Researcher: The target is colicin: MKKLPDWLYIWIVKALLGEIYPSIRAIAVGFNAERTLILRYYLDREMEESDRESIDDVIANILANTSSNDEIKNVVDEVFFDLRSFKDLEPLDGFVYLRKEIK

The starting antibody Fv, with each chain numbered sequentially, is: VH: EVQLVQSGAEVKKPGASVKVSCKASGYTGRFLTMHWVRQAPGQGLEWIGGINPKFGREYYRRKFQGRVTMTADTSTSTVYMELSSLRSEDTAVYYCARLYIESGDYTYYWGQGTLVTVSS VL: DVQVTQSPSSLSASVGDRVTITCRSSQSLYDSKFGNLLLWYLHKPGKAPQLLIYLVSTRASGVPDRFSGSGSGTDFTLTISSLQPEDFATYYCQQSYTDVWTFGQGTKVEIK

Predicted starting complex, target first:
Amino acid sequence: MKKLPDWLYIWIVKALLGEIYPSIRAIAVGFNAERTLILRYYLDREMEESDRESIDDVIANILANTSSNDEIKNVVDEVFFDLRSFKDLEPLDGFVYLRKEIK
Amino acid sequence: EVQLVQSGAEVKKPGASVKVSCKASGYTGRFLTMHWVRQAPGQGLEWIGGINPKFGREYYRRKFQGRVTMTADTSTSTVYMELSSLRSEDTAVYYCARLYIESGDYTYYWGQGTLVTVSS
Amino acid sequence: DVQVTQSPSSLSASVGDRVTITCRSSQSLYDSKFGNLLLWYLHKPGKAPQLLIYLVSTRASGVPDRFSGSGSGTDFTLTISSLQPEDFATYYCQQSYTDVWTFGQGTKVEIK
């Protein structure tokens, strides 16, 4: 599995500070040859407008802190209601957040 | 349905400016760069630049730097390319293009093209 | 600037023929993270360009299996294994290794 660049991983983690809430089960991230950041949320409920607003803030924070236009040229956000086990969720280039799931 | 619809053909005199629009419909992503490419008669494809409408980040080929301006109106999902100080060699079909990436699908969607004719 | 040059400029072929088009770049298009950043397009007069292949050999959505790509570094090839009537068009390679897209001059494939 391809690994995120360290600089991108760091900025994503920083952008998520204050933007994690109970309904988020996992956040997966991809970064491809088109310099496209793919930000995928897995929720334990259907998406609401507030989820979109939070994702927009996260994306704005990531892009405000990147040092070059050459690093990220596109962002695609994806939001899924998905209750499957984490092993069945698509991780893209890796998860940056996994909720602790209590049985 | 994903579509990019461009404004109609233009006839301009040398020294004038032209502004071509490209409207996106059938949402395909919120932070995607719109590219502009042209083709002059009998010539190949030539990249002009691109704009990310959400961030206002602009990328221009050096040849066009100073003559081209790209802007965006996110409320109408429309981007604009303005080329100034027109010359006869700017006569071309101008295309907008944007990446489409969704589970299992990867391509570029292109507008239908806009003919700009520069003649005295 | 990264230049990409196609060969041949034009060719004549019949339906069912195998067609090969080459693209050469002025520098390596290899990125250690993503591989070789080369694309192929099909373009017909009066139509928008159509992406055929990206990352040298990956077909875009809906592109038939008869289109294939190969190569690395500076030398790349588009192959049409059995030419169909709808394949008569001009073909372009494009590099995306730099922030500036550059296209080859095109290869016109004409009916014999």

Modeller: All structures and binding outcomes here are computed predictions, not measurements.

Researcher: Should heavy-chain Arg57→Thr + Tyr108→Lys be avoided?

Modeller: Yes, predicted binding drops. In the parent, the best design so far, Arg57 hydrogen-bonds to the target's Thr66, Asn69 and Leu63 backbone, while Tyr108 lies against target Glu34 and hydrogen-bonds to it. Threonine may be too short to replace arginine, and lysine lacks tyrosine's ring, but the mutant cannot be placed reliably.

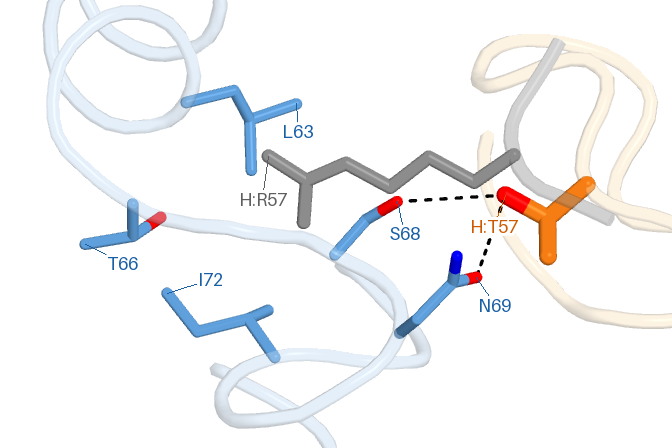
Heavy-chain Arg57→Thr near target Leu63, Thr66 and Asn69, with the old side chain gray, the new one orange and target residues blue. Dashes in these pictures mark polar contacts in a single prediction; the description keeps to bonds found in a majority of the models.

Researcher: Does heavy-chain Asn52→Trp + light-chain Asp31→Trp improve recognition of the target?

Modeller: No, modelled recognition worsens. Asn52 hydrogen-bonds to the backbone of target Lys73, and Asp31 only grazes target Arg35. The bulky tryptophans may crowd the interface, though their positions are uncertain.

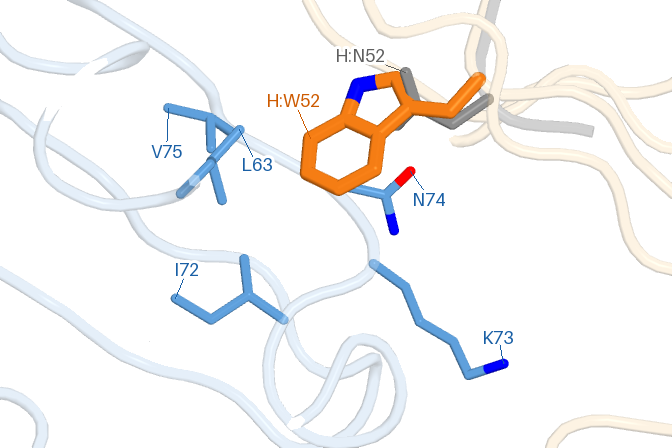
Heavy-chain Asn52→Trp beside target Ile72, Lys73 and Asn74.

Researcher: Is the target expected to be held less tightly after heavy-chain Thr33→His + Tyr108→Arg?

Modeller: Yes, far less tightly in the prediction. Thr33 hydrogen-bonds to Asn74 and the Lys73 backbone on the target, where histidine may not fit. Arginine could in principle pair with target Glu34, but it replaces the ring resting there. No dependable complex emerges to test either idea.

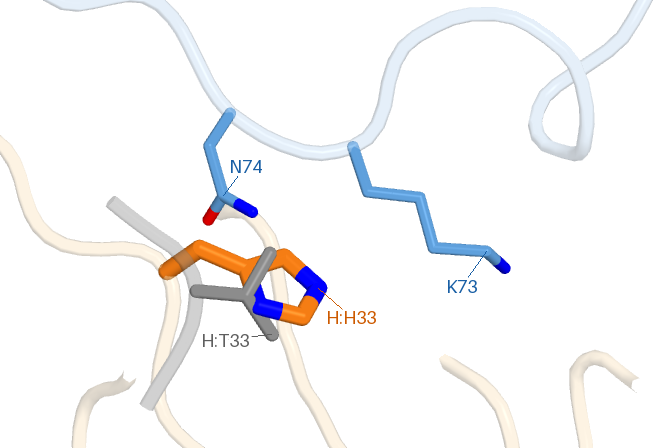
Heavy-chain Thr33→His, laid onto the parent's pose, by target Lys73 and Asn74.

Researcher: Is heavy-chain Thr33→Gln + light-chain Asp99→Arg likely to make the binder stickier?

Modeller: No, it is predicted to be much less sticky. Asp99 forms a salt bridge with target Lys73, although it also sits near target Asp70. The mutant's geometry is unresolved, but arginine might repel that lysine, and glutamine may be too long for Thr33's hydrogen bonds.

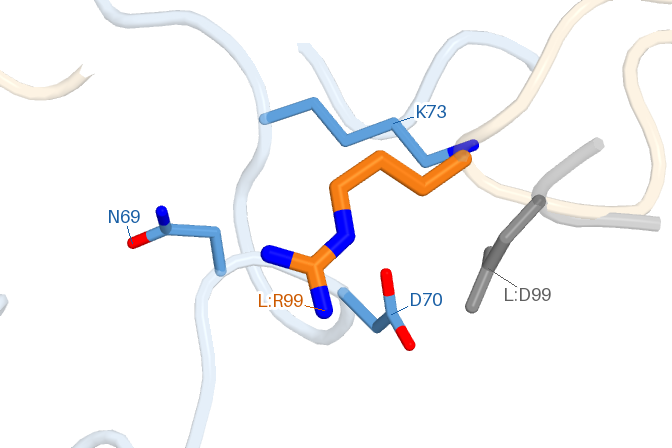
Light-chain Asp99→Arg near target Asp70 and Lys73.

Researcher: Is the heavy-chain Phe31→Leu + light-chain Leu55→Trp mutant predicted to bind more strongly?

Modeller: No, its computed binding is far weaker. The parent's Phe31 nestles against target Ile59 and Val75 and pairs backbones with Val75, while Leu55 just brushes target Ala33. Leucine may underfill the hydrophobic patch, or tryptophan may crowd Ala33; there is no trustworthy pose to distinguish these.

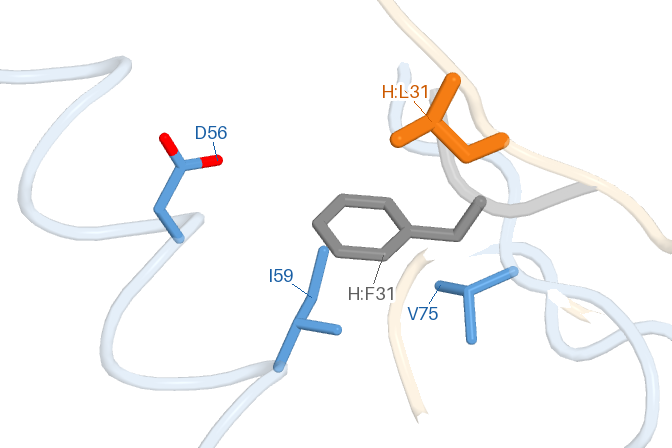
Heavy-chain Phe31→Leu, overlaid on the parent's pose, with target Asp56, Ile59 and Val75.

Researcher: Is it true that heavy-chain Tyr27→Leu + light-chain Leu55→Phe would leave predicted binding unaffected?

Modeller: No, predicted binding falls sharply. The contacts explain little: Tyr27 has no lasting target partner, and the mutant's placement is uncertain. Tyr27 might support its own loop, or a ring at light-chain position 55 might again crowd target Ala33.

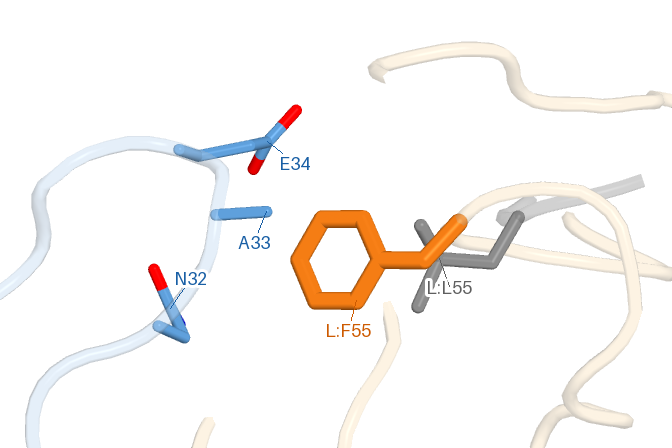
Light-chain Leu55→Phe beside target Asn32, Ala33 and Glu34.

Researcher: Should heavy-chain Phe31→Tyr + Ile101→Met be avoided?

Modeller: No, it boosts predicted binding, and this mutant becomes the parent. Tyr31 keeps phenylalanine's contacts with target Ile59 and Val75 and adds a hydrogen bond to target Asp56, a natural partner for its hydroxyl. Ile101 only skims the target's Asn32, Ile38 and Val76, whereas the longer, flexible methionine settles against Thr36 and Ile38. Either substitution could supply the gain.

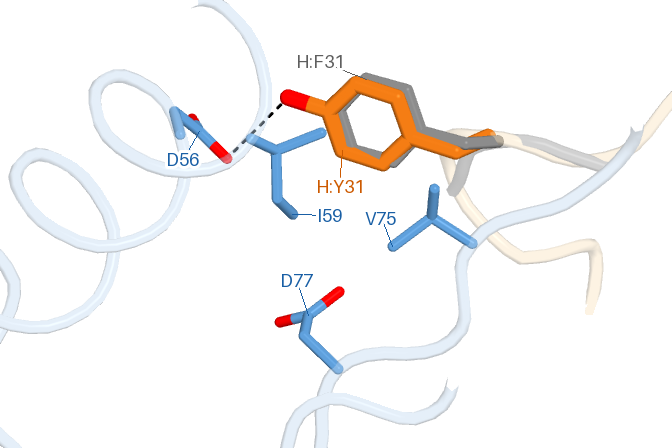
Heavy-chain Phe31→Tyr among target Asp56, Ile59 and Val75.

Researcher: Does heavy-chain Phe55→Ile + light-chain Ser96→Thr confer better recognition?

Modeller: No, modelled recognition is about the same, so the parent stays. Phe55 touches the target's Leu63, Ile72 and Val75; isoleucine keeps only Leu63. Thr96 loses the backbone hydrogen bond that serine makes to target Arg35. The lost contacts appear dispensable here.

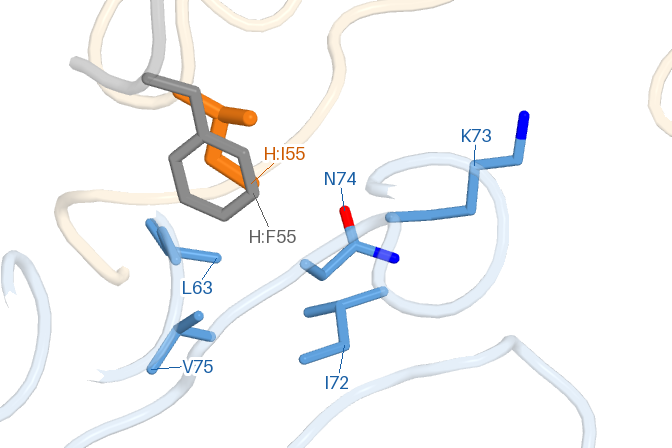
Heavy-chain Phe55→Ile near target Leu63, Ile72 and Val75.

Researcher: Will the modelled grip loosen after heavy-chain Leu32→Gln + Thr33→Val?

Modeller: Yes, looser binding is predicted. Gln32 keeps leucine's contact with target Asn74, reaches target Val76 and hydrogen-bonds to the neighbouring Val75 backbone. Valine resembles threonine in shape but has no hydroxyl, and the bond to the target's Lys73 backbone disappears. That may outweigh the additions, although heavy-chain Phe55 and Met101 also lose touch with target Val75 and Thr36, respectively.

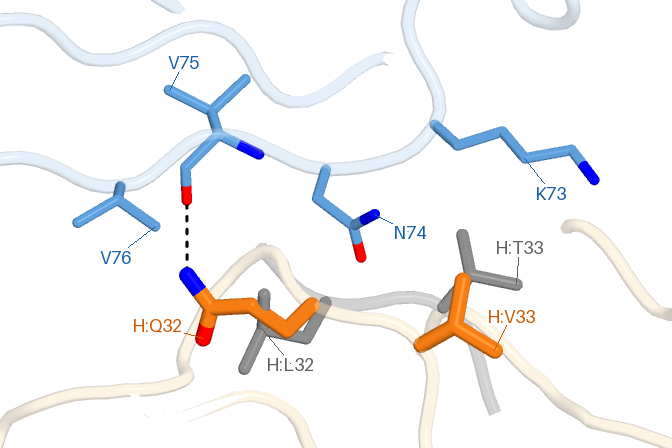
Heavy-chain Leu32→Gln + Thr33→Val along target Lys73 through Val76.

Researcher: Is heavy-chain Met101→Glu + light-chain Leu37→Val likely to give a stickier binder?

Modeller: Yes, it is predicted to be stickier, and both substitutions carry forward. Glu101 stays against target Ile38 but leaves Thr36 and sits near the target's like-charged Glu78, while Val37 retains contact with target Ala33. Those contacts don't explain the gain. A subtle resettling might: heavy-chain Tyr106 now meets target Asn32, light-chain Ser96 hydrogen-bonds to target Glu34, and light-chain Asp99 leans on target Lys73.

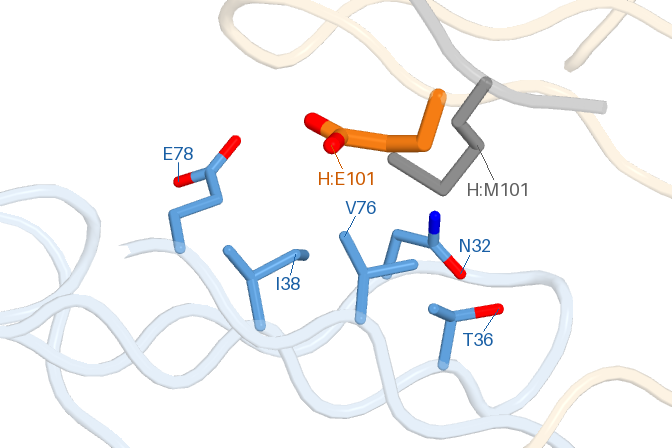
Heavy-chain Met101→Glu near target Thr36, Ile38 and Glu78.

Researcher: Is stronger binding predicted for heavy-chain Tyr31→Arg + light-chain Thr98→Ala?

Modeller: No, much weaker binding is expected. Thr98 hardly reaches target Arg35, so suspicion falls on position 31. Arginine could pair with target Asp56, but probably covers target Ile59 and Val75 less well than a ring does. Without a reliable complex, that remains an inference.

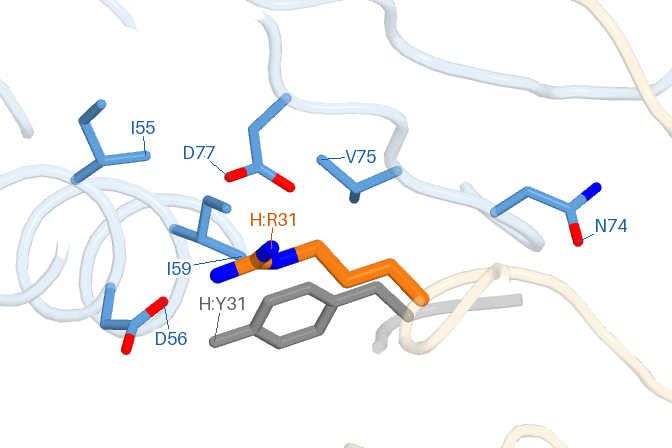
Heavy-chain Tyr31→Arg, superimposed on the parent's pose, with target Asp56, Ile59 and Val75.

Researcher: Would heavy-chain Phe55→Val + Tyr108→Asp leave computed binding unchanged?

Modeller: No, computed binding drops steeply. Val55 retains only target Leu63, as isoleucine does without apparent harm, which points toward position 108. Aspartate loses tyrosine's packing and hydrogen bond with target Glu34 and could be repelled by that acid. Heavy-chain Leu99 also parts from target Thr36, and light-chain Leu55 from target Ala33.

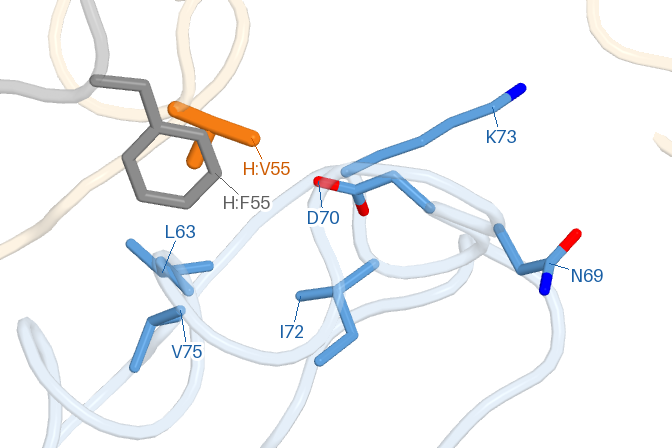
Heavy-chain Phe55→Val by target Leu63, Ile72, Lys73 and Val75.

Researcher: Should heavy-chain Arg30→Tyr + Phe55→Leu be avoided?

Modeller: Not necessarily; the prediction is neutral, and the parent stays. Tyr30 makes no stable contact, giving up salt bridges to target Asp56 and Asp77 but also removing a positive charge near target Arg52. Those effects may offset each other. Leu55 keeps only target Leu63, and heavy-chain Thr33 gains a hydrogen bond to target Asn74.

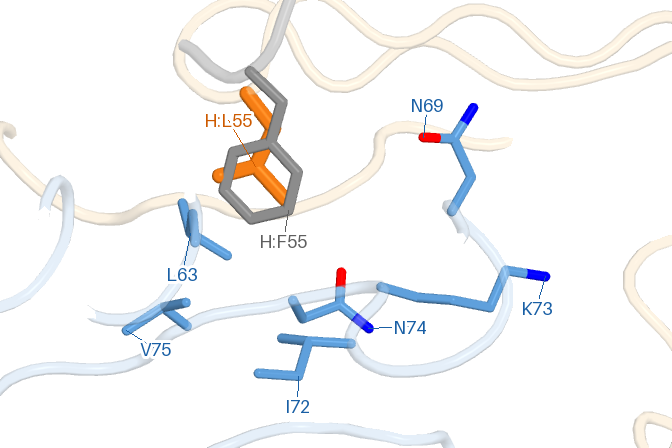
Heavy-chain Phe55→Leu beside target Leu63, Ile72 and Val75.

Researcher: Does recognition improve with heavy-chain Tyr59→Ser + light-chain Lys33→Thr?

Modeller: No, predicted recognition is essentially unaffected, and neither is kept. Ser59 loses tyrosine's contact with target Lys73. Light-chain Thr33 rests on target Pro5, replacing lysine's salt bridge to target Asp93 and hydrogen bond to the target's Lys3 backbone. New hydrogen bonds elsewhere, to target Asn74 and Arg35, may compensate.

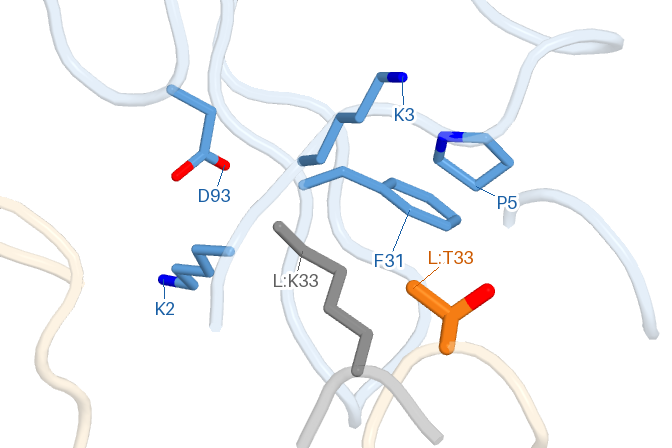
Light-chain Lys33→Thr near target Lys3, Pro5 and Asp93.

Researcher: Is the target predicted to be bound less tightly after heavy-chain Arg57→His + light-chain Leu39→His?

Modeller: Yes, far less tightly in the model. His57 still touches target Asn69 but loses arginine's hydrogen bond to it, perhaps for lack of reach. Heavy-chain Phe55 slips off target Ile72 and Val75, and heavy-chain Tyr106 off target Asn32. Position 39 scarcely meets target Glu34 either way, though histidine there might disturb the antibody's own packing.

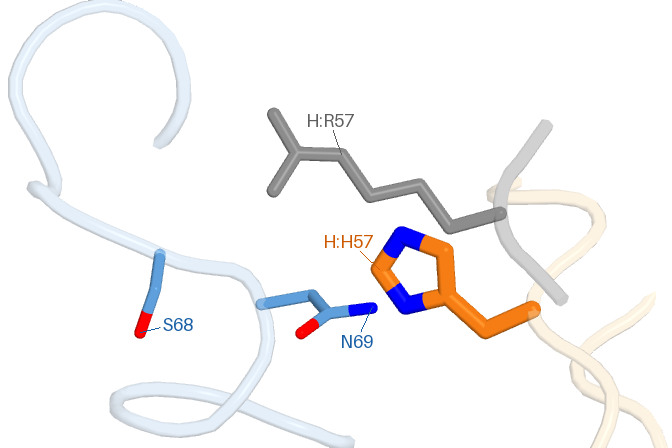
Heavy-chain Arg57→His beside target Ser68 and Asn69.

Researcher: Is the binder likely to be stickier with heavy-chain Thr33→Asn + light-chain Phe34→Lys?

Modeller: No, it is expected to be far less sticky. Phe34 lies across the target's Phe31, Asn32 and Ala33, a surface that probably suits a ring better than a charge. Asparagine may also miss threonine's hydrogen bond to the target's Lys73 backbone. The mutant has no well-defined bound arrangement to confirm either.

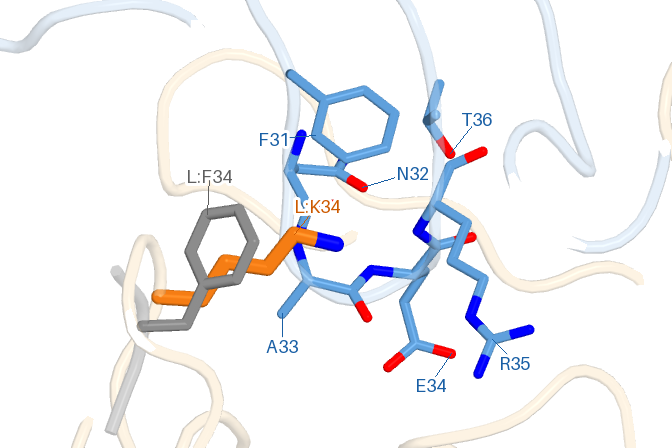
Light-chain Phe34→Lys, laid onto the parent's pose, against target Phe31, Asn32 and Ala33.

Researcher: Is the heavy-chain Asn52→Ile + Phe55→Ile mutant predicted to bind more strongly?

Modeller: Yes, its modelled binding is stronger, and it becomes the parent. Ile52 trades a hydrogen bond to the backbone of target Lys73 for packing against that residue, while heavy-chain Thr33 gains a backbone-to-backbone bond with it. Ile55 keeps only target Leu63. The gain comes even though light-chain Asp99 loses its salt bridges to target Arg35 and Lys73. Since Ile55 also appears in a neutral mutant, Ile52 may be the main contributor, but neither is tested alone.

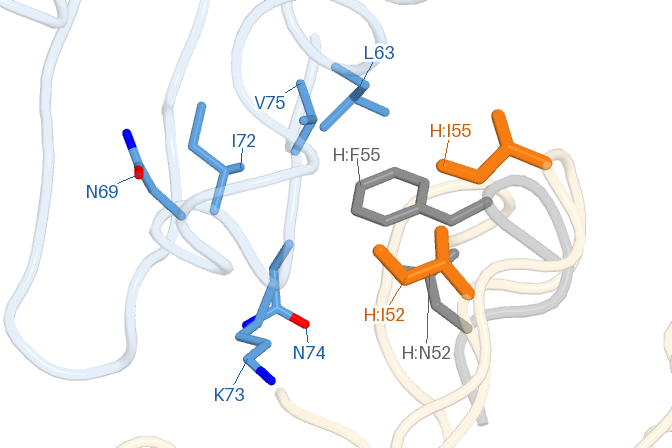
Heavy-chain Asn52→Ile + Phe55→Ile near target Leu63, Ile72 and Lys73.

Researcher: Which design ranks best overall?

Modeller: That last parent, predicted to bind far better than the start. It carries heavy-chain Phe31→Tyr + Asn52→Ile + Phe55→Ile + Ile101→Glu and light-chain Leu37→Val, and its interface is modelled with confidence.

Its sequence is: VH: EVQLVQSGAEVKKPGASVKVSCKASGYTGRYLTMHWVRQAPGQGLEWIGGIIPKIGREYYRRKFQGRVTMTADTSTSTVYMELSSLRSEDTAVYYCARLYEESGDYTYYWGQGTLVTVSS VL: DVQVTQSPSSLSASVGDRVTITCRSSQSLYDSKFGNVLLWYLHKPGKAPQLLIYLVSTRASGVPDRFSGSGSGTDFTLTISSLQPEDFATYYCQQSYTDVWTFGQGTKVEIK

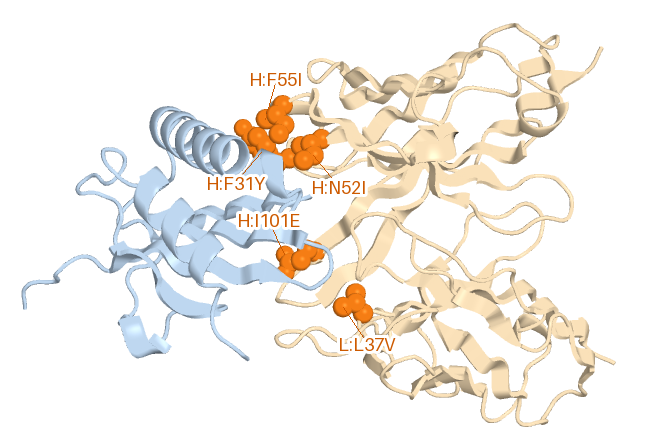
The whole final complex, with the target pale blue, the binder pale orange and side chains that differ from the start as orange spheres.

Researcher: What does this target want from a binder?

Modeller: The predictions favor a heavy chain that hydrogen-bonds along the target's Lys73 to Val75 stretch. Heavy-chain position 31 suits tyrosine, with its ring on target Ile59, Leu63 and Val75 and a hydrogen bond to target Asp56. Heavy-chain position 33 suits the small, hydroxyl-bearing threonine; every mutant replacing it fares worse.

They also favor heavy-chain Tyr108 on target Glu34, the long heavy-chain Arg57 reaching target Leu63 and Ser67, and light-chain Phe34 over target Phe31 to Ala33. Compact hydrophobic side chains fit at heavy-chain 52, against target Lys73, and light-chain 37, against target Ala33. Heavy-chain 55 accepts phenylalanine, leucine or isoleucine on target Leu63, and heavy-chain 101 accepts methionine or glutamate on target Ile38. Several salt bridges appear expendable.

The predictions argue against swapping the key aromatic residues for charged ones, shortening heavy-chain Arg57, or putting bulky rings at heavy-chain 52 or light-chain 55. Because the substitutions come in pairs, each single-position preference remains an inference.